The target is the rRNA biogenesis protein Rrp5, or possibly one domain of it: MSRIKLLLDVVNGMRSLADSLEIMANAMSDGDSIPKEKVSAQKGADTPSVTHEQLRELAVKLSREKKREEIKQLIEKYGVKNITAVAVSDLDAFYADLQQMEVE

The binder is a nanobody (VHH), numbered sequentially along the chain rather than by an antibody scheme, and it starts as: QVQLQESGGGLVQAGGSLRLSCAVSGSISSIDFLDWYRQAPGKQRELVASLSRRGNTEYADSVKGRFTITRDNAKNTVYLQMNSLKPEDTAVYYCHAILAGPDFDVDYTEYWGQGTQVTVSS

The site on the target is a largely helical stretch from E53 to I75, plus loop residues K81 and N82 and the adjoining I83 and T84. It mixes charged side chains with nonpolar ones such as A59, V60 and I71. All structures and binding outcomes here are computed, with no affinity measurements behind them. The starting design is the initial running best.

P102Y changes a CDR3 proline whose backbone hydrogen-bonds to target T84. Predicted binding is preserved, and the running best stays. Tyrosine keeps the same bond, which probably depends little on the side chain.

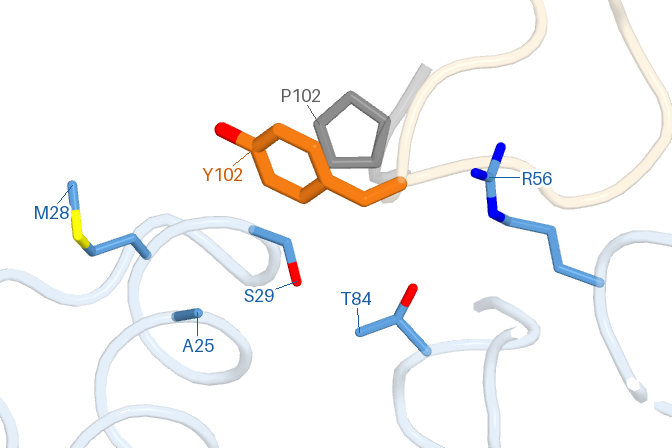
P102Y near target R56 and T84, with the old side chain gray, the new one orange and target residues blue. These views use one predicted model apiece and draw its polar contacts as dashes; the description keeps to bonds found in a majority of the models.

In R53Q/I98R/D103E, the binder's R53 (CDR2) pairs with target E53 while lying near target R56, I98 (CDR3) rests on target R64, and D103 grazes target N82. Predicted affinity declines sharply from the running best. No reliable complex emerges. Placing arginine beside target R64 may cause repulsion, but the substitutions cannot be separated.

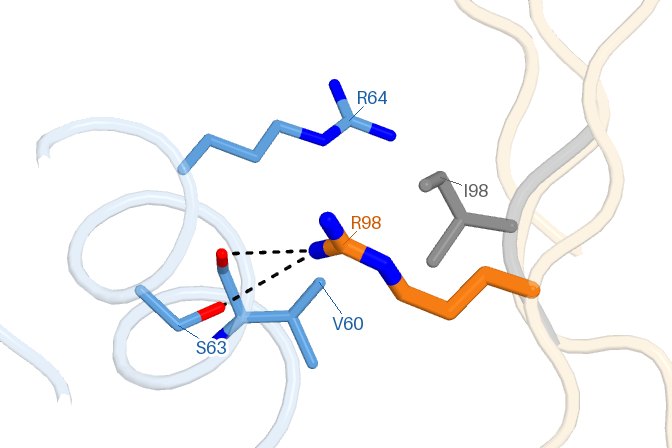
I98R with target V60, S63 and R64.

S52R/A100V/F104Y replaces a CDR2 serine hydrogen-bonded to target E57, a CDR3 alanine skimming target R56 and V60, and a phenylalanine lying against target A59, V60, S63 and I83. There is reason to expect much weaker binding. The pose is uncertain. Each new side chain is larger, so crowding is plausible.

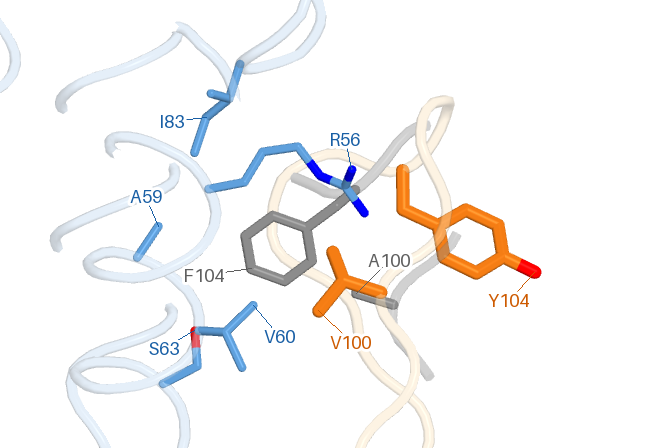
F104Y and A100V with target R56, A59, V60, S63 and I83.

N56D alters a CDR2 asparagine that touches and hydrogen-bonds to target E57. With this substitution, the complex is predicted to form less readily. Aspartate loses the bond and sets a negative charge beside the glutamate, which likely explains the decline.

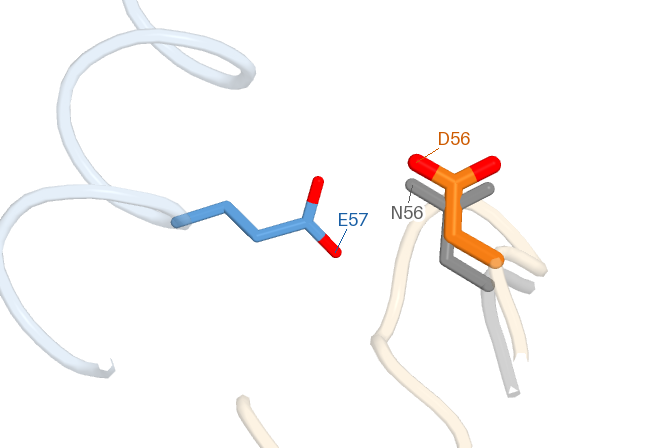
N56D with target E57.

I98Y/D105N/Y108S changes CDR3 residues that contact target R64 (I98), N82 (D105), and S63 and R64 (Y108). This variant has lower predicted affinity than the running best. Y98 adds contact with target V60 and a hydrogen bond to S63, but N105 and S108 only brush target R68. The binder also loses its salt bridge to target E53 and backbone bonds to I83 and T84, which may outweigh the gains.

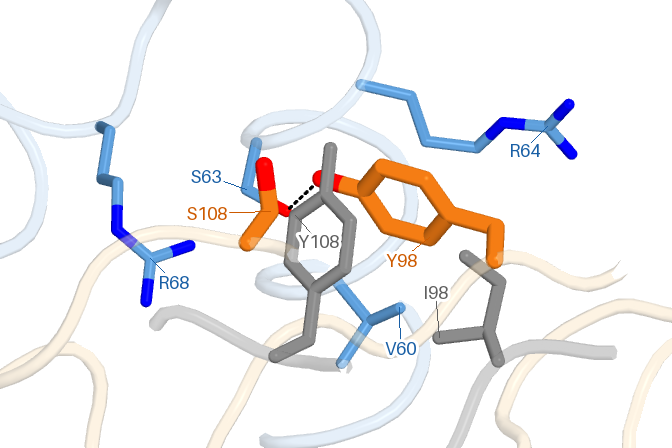
I98Y and Y108S with target V60, S63, R64 and R68.

In N56S/E58D/V106I, the binder's N56 bonds to target E57 and its E58 pairs with target K61. Its V106 lies against target R68, I71 and K72, with a backbone bond to S63. Modelled binding is diminished. I106 keeps those contacts and adds a backbone bond to target R68, but S56 scarcely reaches E57 and D58 has no stable partner. The shorter CDR2 side chains may be responsible.

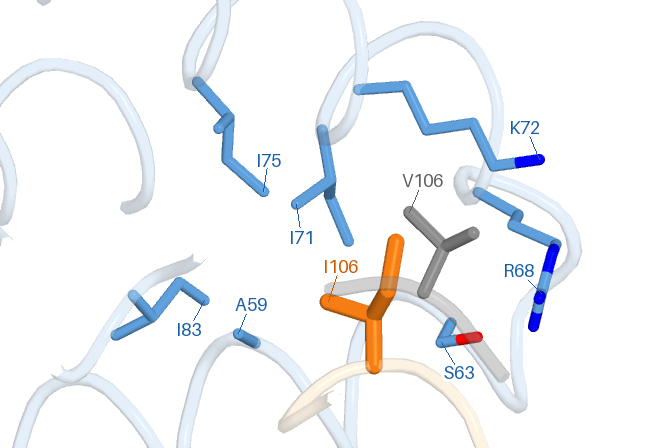
V106I with target S63, R68, I71 and K72.

S52G/D103N/Y108I affects the serine bonded to target E57, the aspartate grazing target N82, and the tyrosine against target S63 and R64. Computed affinity falls far below the running best. No dependable pose is found, though removing the serine hydroxyl and the aromatic ring could both contribute.

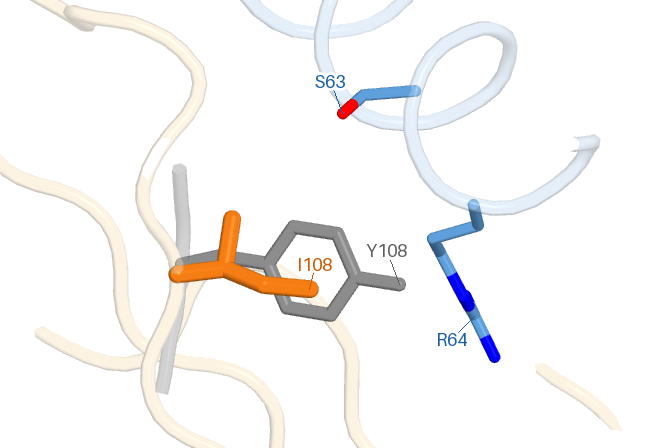
Y108I with target S63 and R64.

D32E/F104Y/Y108H lengthens the CDR1 aspartate paired with target R56 and changes the CDR3 aromatics that cover target A59, V60, S63, R64 and I83. Binding is expected to be much weaker. The binder has no convincing placement. F104Y recurs here, so its hydroxyl may suit the largely nonpolar patch poorly, although it is never tested alone.

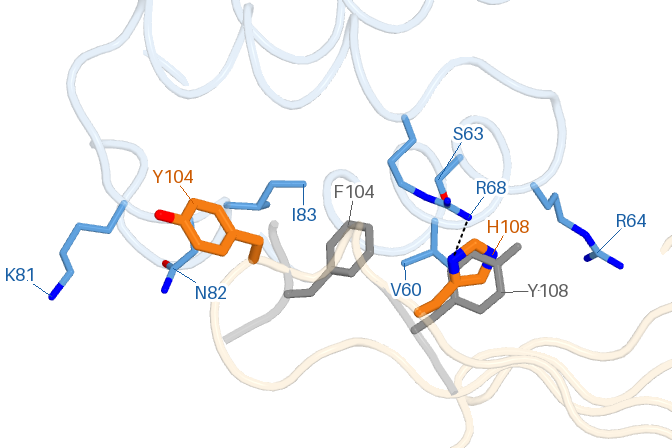
F104Y and Y108H with target V60, S63, R64 and I83.

A100S adds a hydroxyl to the alanine skimming target R56 and V60. The modelled complex forms less readily. Serine hydrogen-bonds to target R56, but CDR3 loses contacts with target T84, N82 and R68. The local gain may come at the cost of shifting the loop.

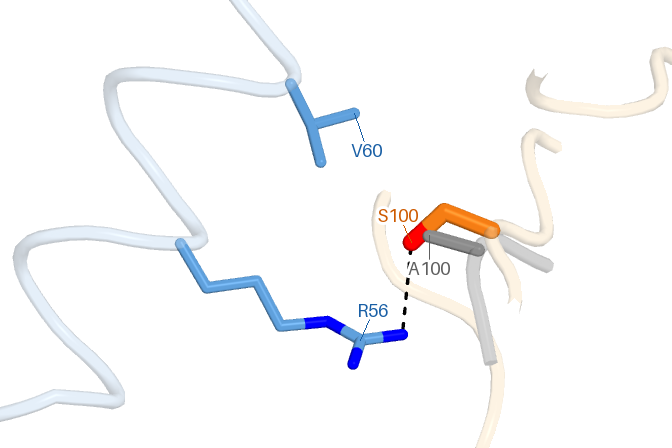
A100S with target R56 and V60.

G101S replaces a CDR3 glycine whose backbone bonds to target R56. Predicted affinity is higher, and this variant becomes the running best. The bond persists, and the binder's A100 gains its own backbone bond to R56, while P102 loses its bond to target T84. Serine may favor a different loop shape, though this exchange of contacts does not clearly explain the gain.

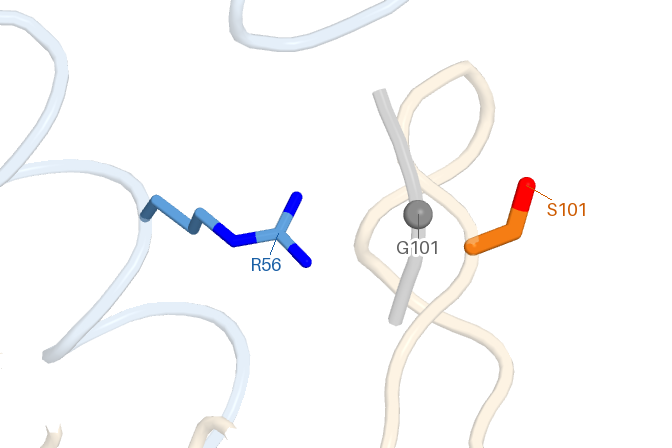
G101S with target R56.

S30N/S101G/V106G changes a CDR1 serine with no lasting target contact, reverts the serine bonded to target R56, and strips the valine lying against target R68, I71 and K72. Predicted binding is enhanced, and the variant is carried forward as the running best. N30 grazes target R56, while G101 and G106 keep their backbone bonds to target R56 and S63. The binder's A100 trades its R56 bond for contact with target V60, and P102 regains target T84. Glycine may let CDR3 settle better, but no substitution is isolated.

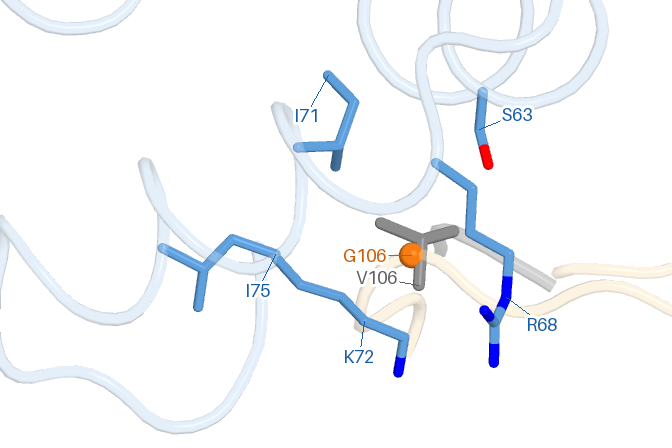
V106G with target S63, R68, I71 and K72.

In I98F/A100V/D105Q, I98 rests on target R64, A100 on target V60, and D105 lightly touches target K72, I75, K81 and N82. Predicted affinity drops steeply from the running best. No trustworthy pose results, possibly because the added bulk crowds CDR3 against the helix.

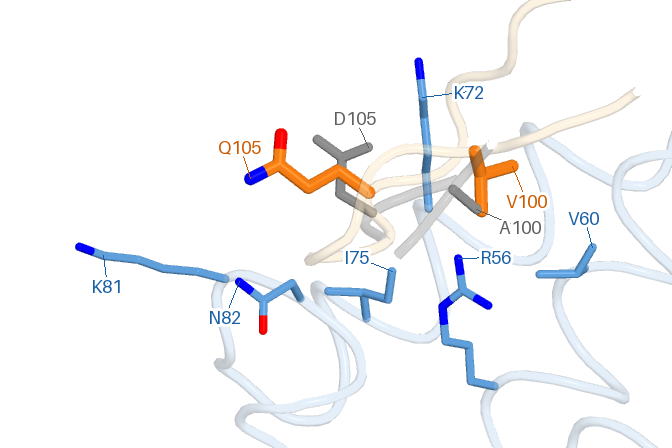
D105Q and A100V with target R56, V60, K72, I75, K81 and N82.

F33E/E58D/A100Y replaces the CDR1 ring lying across target V60, K61 and R64, the glutamate paired with target K61 near E65, and the alanine on target V60. Much weaker binding is expected. The complex is poorly defined. Both a charge at binder position 33 and a large ring at 100 could disrupt packing around target V60.

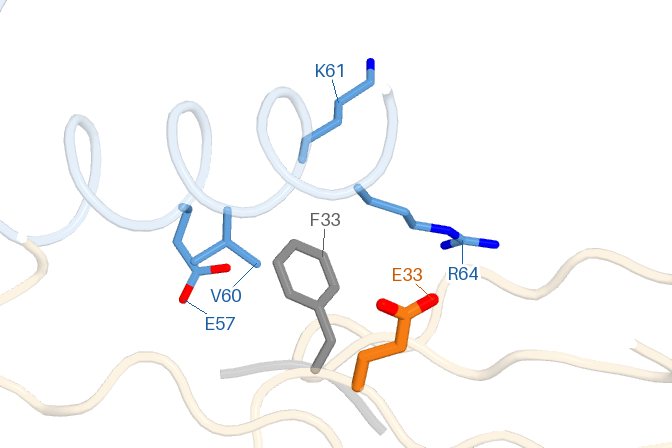
F33E with target E57, V60, K61 and R64.

D35Y replaces the CDR1 aspartate that forms a salt bridge with target R64. The complex is predicted to form less readily. Tyrosine touches and hydrogen-bonds to R64, but the charge pairing is gone and the binder's F33 loses contact with that arginine. A compact acid appears to suit it better.

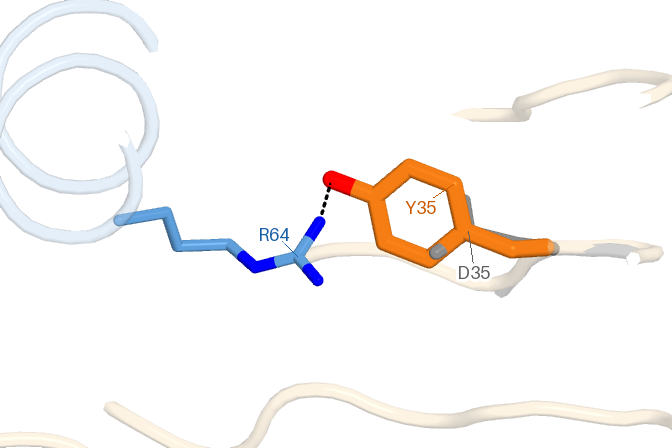
D35Y with target R64.

In R54Y/D103I/Y108V, the binder's R54 lies along target E53, Q54 and E57, forming a salt bridge with E57. Its D103 grazes target N82 and T84, and Y108 covers target S63 and R64. Computed affinity is far lower than for the running best. Y54 retains contact with target E53 and E57, I103 meets N82, and V108 keeps only S63. Losing the ring on target R64, the binder R53 salt bridge and the bond to target T84 may together explain the fall.

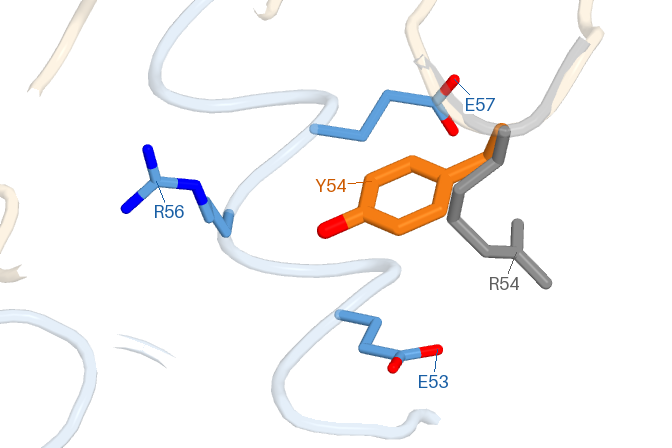
R54Y with target E53, R56 and E57.

I98L/P102S/G106F alters the isoleucine on target R64 and the residues whose backbones bond to target T84 and S63. Predicted binding is greatly diminished. No pose is credible enough to interpret, though a ring in place of glycine could obstruct the loop.

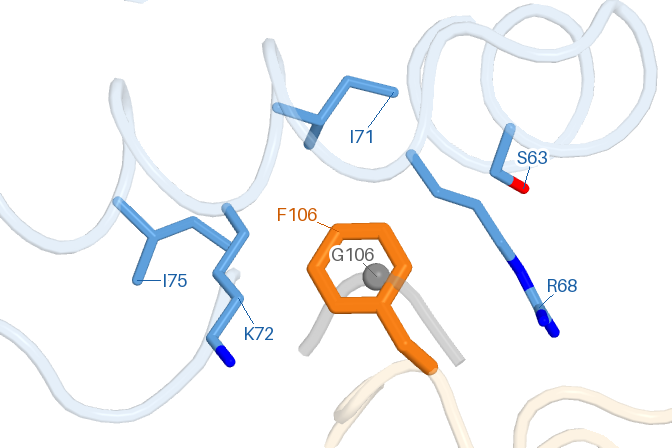
G106F with target S63, R68, I71 and K72.

F33K/E58H/P102Y changes the ring on target V60, K61 and R64, the glutamate paired with target K61, and the proline bonded to target T84. Modelled affinity shows a large decline from the running best. The pose is unreliable. P102Y alone is neutral in the starting design, so suspicion falls on adding a lysine and removing an acid beside positively charged target residues.

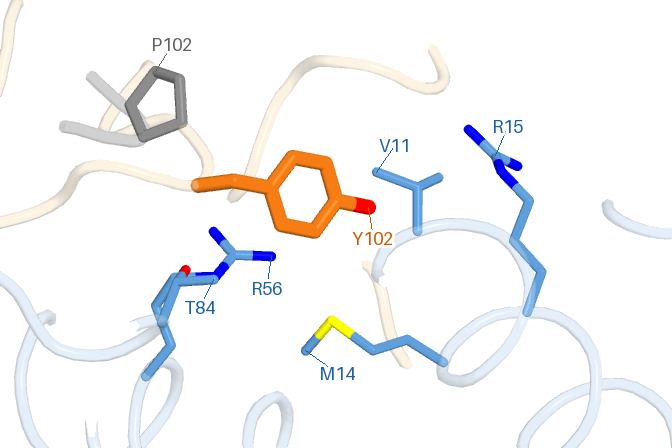
P102Y with target R56 and T84.

F33Y/R54L/D105N modifies the ring on target V60, K61 and R64, the arginine along target E53, Q54 and E57, and the aspartate lightly touching target K72, I75, K81 and N82. Stronger binding is expected, and this becomes the running best. Y33 keeps the ring's contacts and adds a hydrogen bond to the backbone of target E57. L54 preserves packing without the salt bridge, and N105 stays peripheral. The new bond may help, but the credit belongs to the combination.

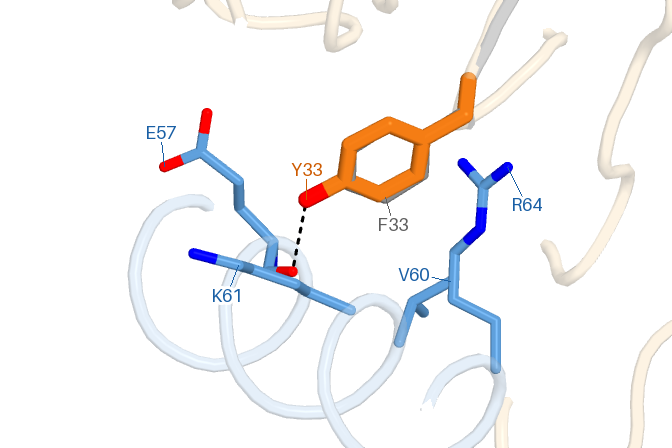
F33Y with target E57, V60, K61 and R64.

I98V shortens the isoleucine resting on target R64. The complex is predicted to form about as readily, and the running best stays. Valine maintains the contact, suggesting that the extra carbon contributes little.

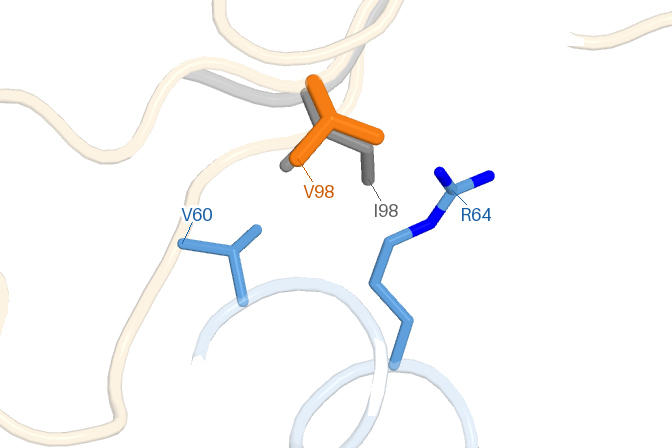
I98V with target V60 and R64.

The overall best is the starting design with S30N/F33Y/R54L/D105N/V106G, predicted to bind far better than the start through a confidently modelled interface: QVQLQESGGGLVQAGGSLRLSCAVSGSISNIDYLDWYRQAPGKQRELVASLSRLGNTEYADSVKGRFTITRDNAKNTVYLQMNSLKPEDTAVYYCHAILAGPDFNGDYTEYWGQGTQVTVSS

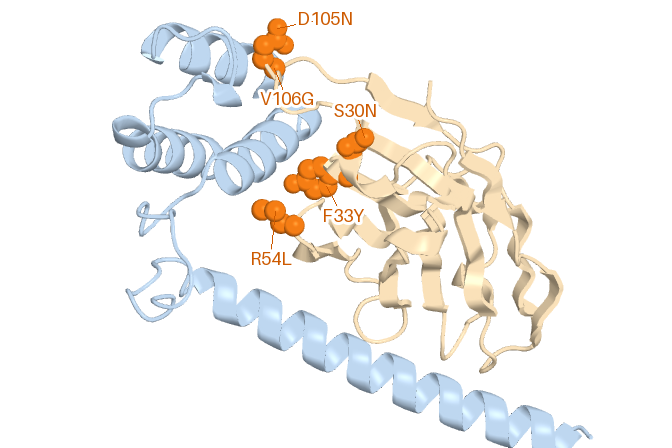
The final complex, with the target pale blue, the binder pale orange and side chains that differ from the start as orange spheres.

The predictions favor a binder that covers the target's nonpolar patch and complements the charges around it. Aromatics carry the center: tyrosine at binder position 33 over target V60, K61 and R64, phenylalanine at 104 against target A59, V60, I71 and I83, and tyrosine at 108 over target S63 and R64. Binder acids D32, D35 and D107 pair with target R56, R64 and R68/K72 respectively, and framework Y37 also bonds to R64. On the acidic side, binder R53 pairs with target E53, neutral S52 and N56 hydrogen-bond to target E57, and leucine suffices at 54.

In CDR3, the predictions favor alanine at 100, glycine at 106 and isoleucine or valine at 98, with the backbone bonding to target R56, S63 and I83. They disfavor an acid at binder position 56, tyrosine at 35 and serine at 100, each tested alone. Charge at 33, bulk at 100 or 106, and replacing E58, F104 or Y108 also look best avoided, though that evidence comes only from combined substitutions.